Designing a minibinder against epidermal fatty acid-binding protein

The target is fatty acid-binding protein, epidermal isoform X1, from Neognathae.

Target sequence: MAIDAFLGKWCLVSSEGFEEYMKELGVGMAMRKMGSMAKPDVYIIKDGDTITVKTESTFKTSQFSFKLGEKFEENTLDGRKTQTLVSLKDDGSMIQEQEWDGKKTIITRKLVDGQLVVECDMNGVKCVRVYQKA

Starting binder, 75 residues: SPPMTREEFIRRAERLLERALRAFARARRPTERMVEYLAESDRHVERAQRGEFDQDDARKLLDFIEELAEKLEAQ

Structure prediction before any mutation:
């Protein structure tokens, strides 16, 4: 199954544009700087049709679980309550769409040369975070 | 003394949050409660920046952020 390639433990190795992206989301100054210092581990786990993305850092642990193609309410790490849809594209990219308060952000996860590349977009403000397999 | 203005609150709160953040960066095991308090304080400042400011609460909020910074510095 195409999702299987995403499974495992992923460790952050680079981040560009994250503070600007968080500012566009409405994240306050202290939490933006804290988030920029974090080097989280991300676990992607599958149990049957249910996929869990767990983020661990020295600051906070959070997780969300979903089935592909089914909207769910997500309590995001930064404190938003969103209507979220996660899907797979034909090229194997995992697309997470979050909607709240008339706003939308798109998070794209793809595998490039064995690395997990996470691209975030809010109103054209872009962020790229790269993880390596642990 | 005169009530604290929104702009004065923001300036002082941001200075205290920067202090707390520096202490947080040096802390070996900050608690989840301390992270929650930092996030809550940050949201109060964000609300004030958008004009959602209650000057009656301003000094109490500054005292809270200062106490948080002191606790983080004690870690």
């Amino acid at each position: 199954m195409a999702i299987d390639a995403f499974l495992g433990k992923w460790c952050l190795v680079s981040s560009e544009g994250f503070e600007e992206y968080m500012k566009e989301l409405g994240v306050g100054m202290a939490m933006r700087k804290m988030g920029s210092m974090a080097k989280p581990d991300v676990y992607i786990i599958k149990d049957g049709d249910t996929i869990t993305v767990k983020t661990e850092s020295t600051f906070k642990t959070s997780q969300f679980s979903f089935k592909l193609g089914e909207k769910f309410e997500e309590n995001t790490l930064d404190g938003r309550k969103t209507q979220t849809l996660v899907s797979l594209k034909d090229d194997g990219s995992m697309i997470q769409e979050q909607e709240w308060d008339g706003k939308k952000t798109i998070i794209t996860r793809k595998l490039v040369d064995g690395q997990l590349v996470v691209e975030c977009d809010m109103n054209g403000v872009k962020c790229v975070r790269v993880y390596q397999k642990a | 003394s005169p009530p604290m203005t929104r702009e004065e609150f923001i300036r002082r709160a941001e200075r205290l949050l920067e202090r707390a953040l520096r202490a947080f960066a040096r802390a070996r095991r900050p608690t989840e409660r301390m992270v929650e308090y930092l996030a809550e304080s940050d949201r109060h400042v964000e609300r004030a920046q958008r004009g959602e400011f209650d000057q009656d609460d301003a000094r109490k909020l500054l005292d809270f952020i200062e106490e948080l910074a002191e606790k983080l510095e004690a870690q």

Structures and binding outcomes alike were computed from modelled complexes of the two proteins; nothing was measured.

The first candidate carried p.Asp42Phe/p.Glu46Trp, two changes on the binder's second helix. Asp42 had lain against the target's Gly28, Ala30 and Met31, and its side chain hydrogen-bonded to the backbone of target Met29, Ala30 and Met31. Glu46, a turn further along, had rested on target Gly28. If the binder underwent both changes, its complex with the target was predicted to form far less readily. The model could not place the variant with confidence, so no new contacts can be read. A likely reason is that phenylalanine cannot replace the hydrogen bonds of Asp42, though the pair was not separated. The starting design remained the running best.

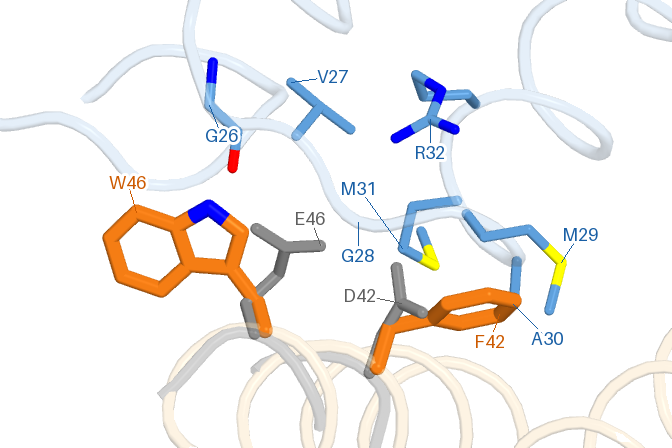
Close-up of p.Asp42Phe/p.Glu46Trp laid onto the earlier design's pose, with the old side chains in gray, the new ones in orange and target residues including Gly28, Met29, Ala30 and Met31 in blue. The close-ups each come from a single predicted structure, whose polar contacts are dashed; a bond that most other predictions lack is treated as absent in the text.

The next candidate, p.Leu38Tyr/p.Asp42Leu, also changed the second helix. Leu38 had touched target Met34, a contact between two greasy side chains, while Asp42 held the backbone hydrogen bonds just described. Under these changes, binding to the target was predicted to be far worse. Again the placement was too uncertain to yield contacts. Leucine, like phenylalanine, has no polar group with which to hold the target's backbone, which may account for the loss, but Tyr38 could have contributed. Neither change was kept.

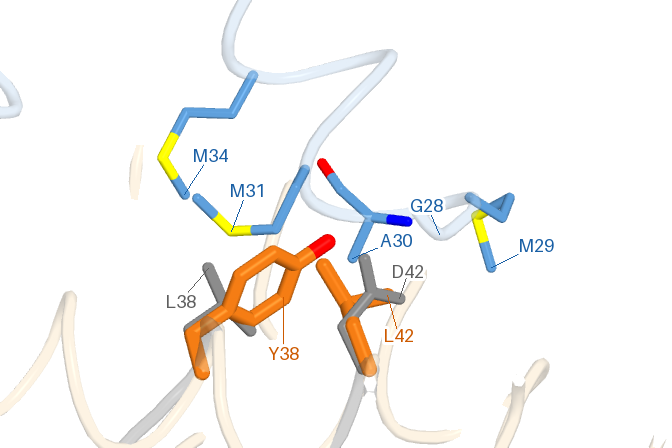
Close-up of p.Leu38Tyr/p.Asp42Leu laid onto the earlier design's pose, near target Met29, Ala30, Met31 and Met34.

Four changes came together in p.Leu21Lys/p.Val35Ile/p.Ala39Val/p.Glu46Trp. On the first helix, Leu21 had rested on target Lys33. On the second, Val35 had met target Phe59, Ala39 had met target Met31, and Glu46 had met target Gly28. Model output for this set: strongly impaired binding to the target. No reliable pose emerged. Lys21 would bring a positive charge towards target Lys33, and repulsion is a plausible part of the trouble, but the blame cannot be divided among four changes. The running best was still the starting design.

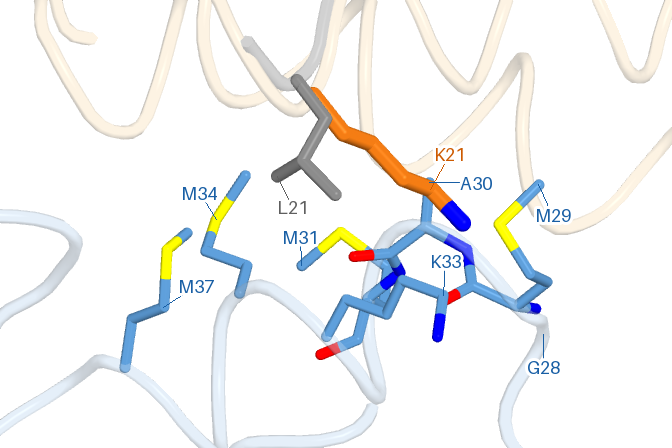
Close-up of p.Leu21Lys laid onto the earlier design's pose, near target Ala30, Lys33, Met34 and Met37.

The candidate p.Glu14Gln/p.Ala39Met changed one residue on each of the first two helices. Glu14 had lain against target Met29, and Ala39 against target Met31. The pair was a loss for binding in the predictions, and a large one. Gln14 kept only a faint contact with target Met29, while Met39 still rested on target Met31. Elsewhere, the binder's Glu46 side chain gained a hydrogen bond to the backbone of target Gly28, and Asp42 lost its packing against target Met31. These modest shifts do not explain so large a drop. Both changes were dropped.

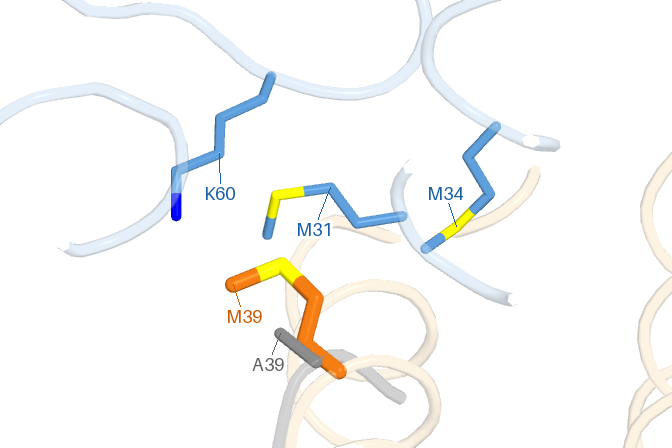
Close-up of p.Ala39Met, near target Met31, Met34 and Lys60.

In p.Leu21Val/p.Val35Phe, one helix received a smaller side chain and the other a larger one. Leu21 had touched target Lys33, and Val35 had touched target Phe59. There was reason to expect, from the model, that the pair made binding to the target stronger. Val21 now met target Ala30 and Met34, and Phe35 reached target Met31, Met34, Phe59 and Lys60. The binder's Leu38 also gained contact with target Met31. The broad aromatic ring at position 35 probably covered more of this greasy surface, although the two changes were never tested apart. Both were carried forward in a new running best.

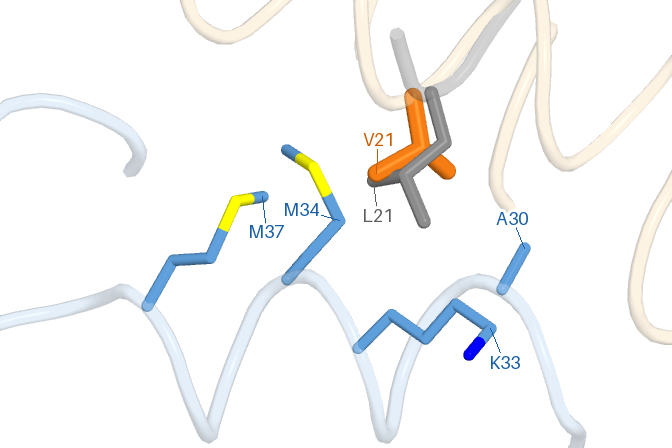
Close-up of p.Leu21Val, near target Ala30, Lys33, Met34 and Met37.

The next candidate made a single change, p.Ala39Gln, in the middle of the second helix. Ala39 had rested on target Met31. If the binder underwent this change, its complex with the target was predicted to form more readily. Gln39 kept the contact with target Met31, and its side chain added a hydrogen bond to the backbone of target Leu77. The binder's Phe35 gave up its contact with target Phe59. A longer, polar side chain that can both pack and hydrogen-bond plausibly explains the gain. Gln39 joined the running best.

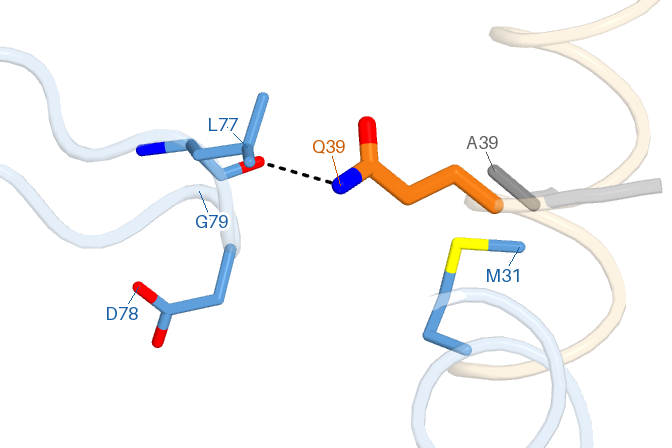
Close-up of p.Ala39Gln, near target Met31, Leu77, Asp78 and Gly79.

With p.Leu17His/p.Phe35Met, both helices changed again. Leu17 had lain against target Met29 and Ala30, and Phe35 against target Met31, Met34 and Lys60. Under the two changes, binding to the target was predicted to be far worse. His17 kept only target Ala30, and Met35 lost target Lys60. The binder's Glu14 gained a salt bridge with target Lys33, but Gln39 lost its hydrogen bond to target Leu77, and Glu18 its contact with target Met29. The likely cause is weaker greasy packing at one or both positions. The running best kept Leu17 and Phe35.

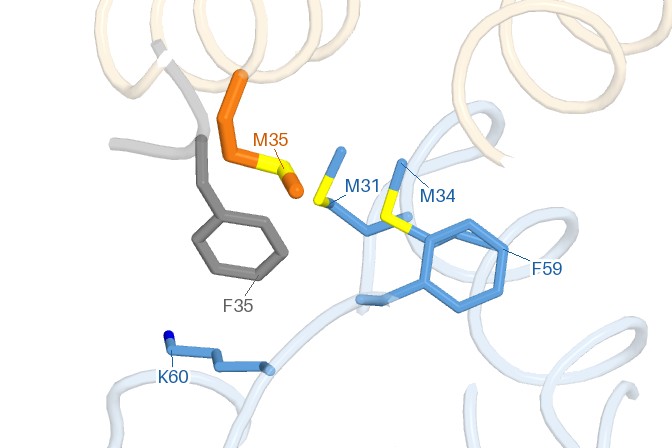
Close-up of p.Phe35Met, near target Met31, Met34, Phe59 and Lys60.

Four changes made up p.Glu18Asp/p.Ala27Val/p.Glu32Asp/p.Leu38Phe. Glu18 had rested on target Met29 and Lys33, and Leu38 on target Met31 and Met34. Ala27, in the loop after the first helix, and Glu32, on the second helix, had no steady contact with the target. Model output for the set: improved binding to the target. Asp18 formed a salt bridge with target Lys33, Asp32 formed one with target Lys60, and Phe38 lay against target Ala30 and Met34. Val27 still touched nothing. The binder's Glu14 also paired with target Lys33, and Val21 now met target Lys33 and Phe59, while Gln39 lost its hydrogen bond to target Leu77. Better pairing of opposite charges may have helped, but no single change can claim the gain. All four entered the running best.

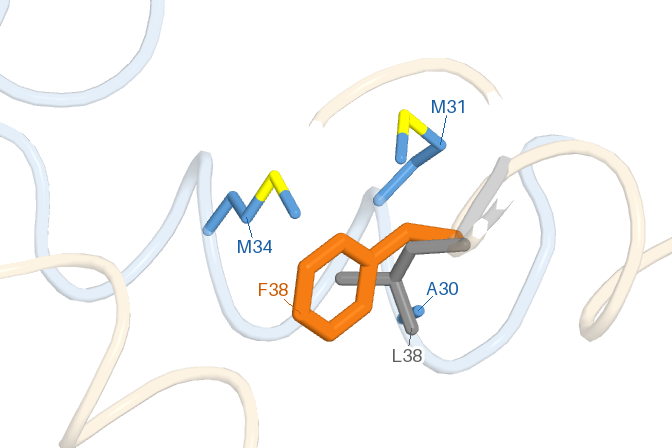
Close-up of p.Leu38Phe, near target Ala30, Met31 and Met34.

The candidate p.Phe24Leu altered one residue on the first helix, where Phe24 had rested on target Met34 and Phe59. The change was a loss for binding in the predictions, plain but not among the largest. Leu24 still met the same two target residues, so the contacts alone do not account for it. Leucine is smaller and lacks an aromatic ring, so it may simply have filled the space less well. Phe24 stayed.

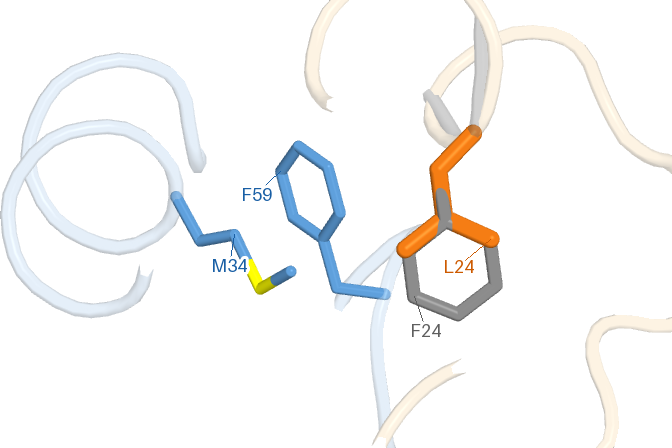
Close-up of p.Phe24Leu, near target Met34 and Phe59.

Next came p.Asp42Asn, a change that barely alters size but removes a negative charge. Asp42 had lain against target Gly28, Met29 and Ala30, with side-chain hydrogen bonds to the backbone of target Met29, Ala30 and Met31. There was reason to expect, from the model, that the change made binding to the target much weaker. Asn42 kept only the hydrogen bond to target Ala30 and lost its contact with target Met29. The binder's Glu14 also lost its salt bridge with target Lys33. The charged carboxylate seems to suit this stretch of backbone better than a neutral amide does. Asp42 was retained.

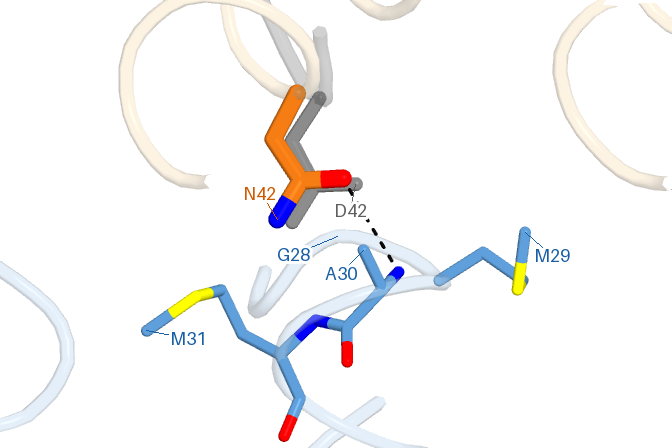
Close-up of p.Asp42Asn, near target Gly28, Met29, Ala30 and Met31.

In p.Asp18Tyr/p.Val21Ile/p.Phe24Leu/p.Phe35Asn, three changes fell on the first helix and one on the second. Asp18 had paired with target Lys33, Val21 had touched target Ala30, Lys33, Met34 and Phe59, Phe24 had met target Met34 and Phe59, and Phe35 had met target Met31, Met34 and Lys60. If the binder underwent all four, its complex with the target was predicted to form far less readily. Tyr18 touched target Lys33 and Met37 without a salt bridge, Ile21 added target Met37, and Leu24 kept only target Phe59. Asn35 exchanged its packing for a side-chain hydrogen bond to the backbone of target Phe59. Losing greasy bulk at 24 and 35 is a likely cause, though the shares are unknown. The running best was unchanged.

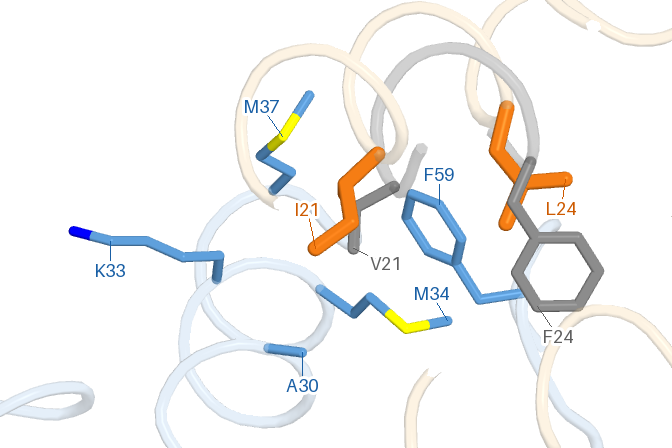
Close-up of p.Val21Ile/p.Phe24Leu, near target Ala30, Lys33, Met34, Met37 and Phe59.

The candidate p.His44Gln changed a second-helix residue that had no steady contact with the target. Under this change, binding to the target was predicted to be essentially unaffected. Gln44 made no contact either, which fits the result. His44 was kept.

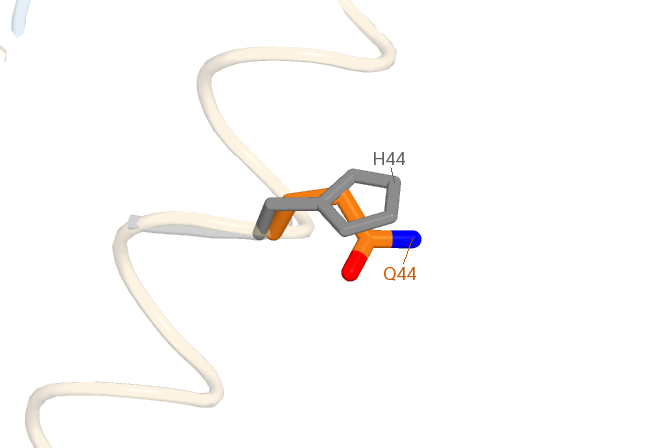
Close-up of p.His44Gln, with no target residue near enough to be drawn.

On the third helix, p.Asp56Ala removed a charge from a residue that had not touched the target. Model output for the change: practically unaltered binding to the target. Ala56 was equally remote, so there was no contact to gain or lose. The running best kept Asp56.

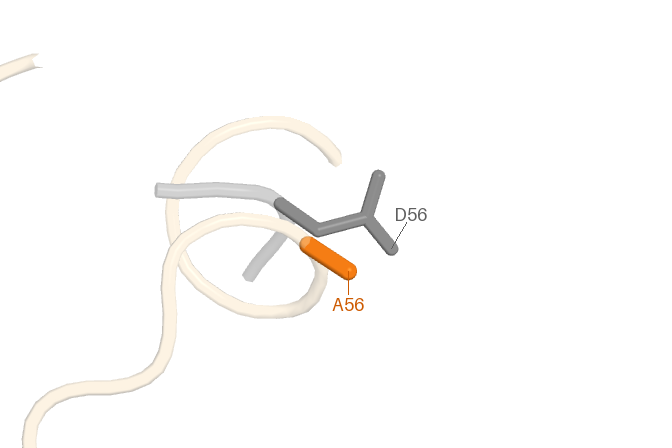
Close-up of p.Asp56Ala, with no target residue near enough to be drawn.

The change p.Thr31Ser lay in the loop before the second helix, where Thr31 had made no steady contact. It was predicted to be about binding-neutral. Ser31, a smaller side chain that keeps the hydroxyl, also stayed clear of the target. Thr31 remained.

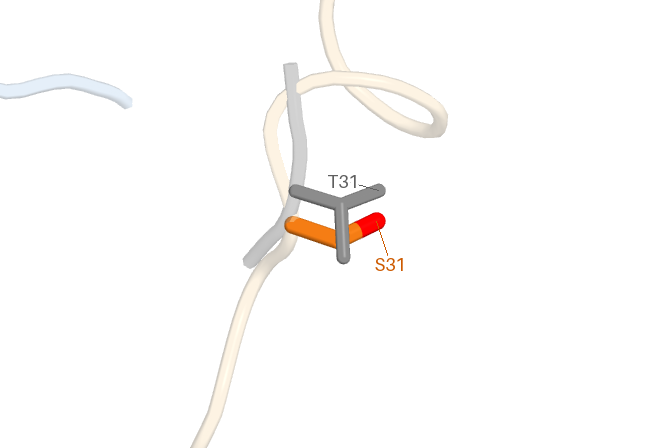
Close-up of p.Thr31Ser, with no target residue near enough to be drawn.

The candidate p.Glu14Tyr returned to the first helix, where Glu14 had rested on target Met29 and formed a salt bridge with target Lys33. There was reason to expect, from the model, that the change made binding to the target neither clearly stronger nor clearly weaker. Tyr14 kept target Met29 but lost the salt bridge, and the binder's Arg22 came near the like charge of target Lys33. Glu46 gained a side-chain hydrogen bond to the backbone of target Gly28. Gains and losses may have roughly cancelled. Glu14 was kept.

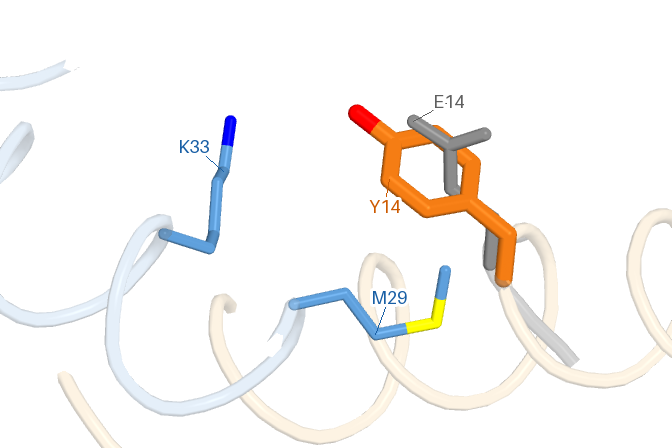
Close-up of p.Glu14Tyr, near target Met29 and Lys33.

Two loop residues changed in p.Pro3Asn/p.Phe53Tyr, one near the start of the chain and one ahead of the third helix. Neither Pro3 nor Phe53 had steadily touched the target. If the binder underwent both, its complex with the target was predicted to form about as readily. Asn3 and Tyr53 made no contacts either, in keeping with that result. The running best stood.

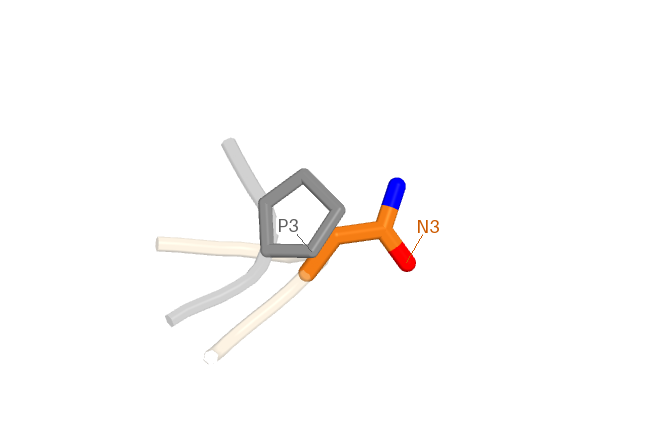
Close-up of p.Pro3Asn, with no target residue near enough to be drawn.

The candidate p.Glu14Tyr/p.Asp42Ile joined a change already seen alone to a new one at position 42. Glu14 had met target Met29 and Lys33, and Asp42 had held the backbone of target Met29, Ala30 and Met31. Under the pair, binding to the target was predicted to be far worse, and no trustworthy placement was found. Since Tyr14 alone had made little difference, the loss probably came from Ile42, which cannot form the hydrogen bonds of Asp42. Neither change was adopted.

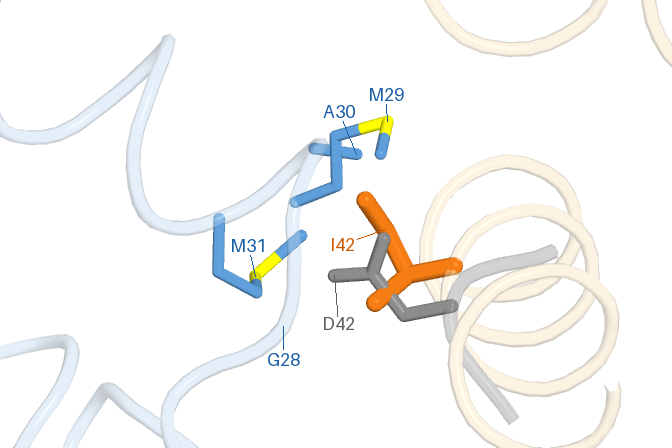
Close-up of p.Asp42Ile laid onto the earlier design's pose, near target Gly28, Met29, Ala30 and Met31.

The overall best was therefore the candidate that had brought in Asp18, Val27, Asp32 and Phe38, on top of Val21, Phe35 and Gln39. It was predicted to bind far better than the starting design.

Final binder: SPPMTREEFIRRAERLLDRAVRAFARVRRPTDRMFEYFQESDRHVERAQRGEFDQDDARKLLDFIEELAEKLEAQ

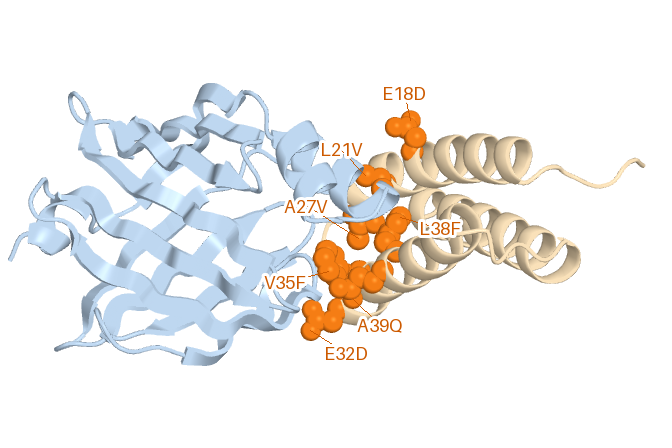
The whole final complex, with the target in pale blue, the binder in pale orange and the side chains that differ from the start as orange spheres.

What the predictions favor for this target is a two-helix face that combines greasy bulk with a few well-placed negative charges. Position 42 carries the firmest lesson: it wants aspartate, to hold the backbone of target Met29 to Met31. Asparagine alone was much worse, and phenylalanine, leucine and isoleucine all failed in company. Position 24 wants phenylalanine against target Met34 and Phe59, as leucine alone was worse. Position 39 favors glutamine over alanine, though its hydrogen bond to target Leu77 was not essential, since a later gain came without it.

Other lessons are less certain because changes came together. Phenylalanine at 35 and 38, valine at 21 and leucine at 17 suit the greasy surface around target Ala30, Met31 and Met34. Aspartates at 18 and 32 can pair with target Lys33 and Lys60. Position 14 is tolerant, accepting glutamate or tyrosine. It seems wise to avoid uncharged side chains at 42, a lysine at 21 facing target Lys33, and small polar groups at 35. Changes at 3, 31, 44, 53 and 56, away from the target, are expected to matter little.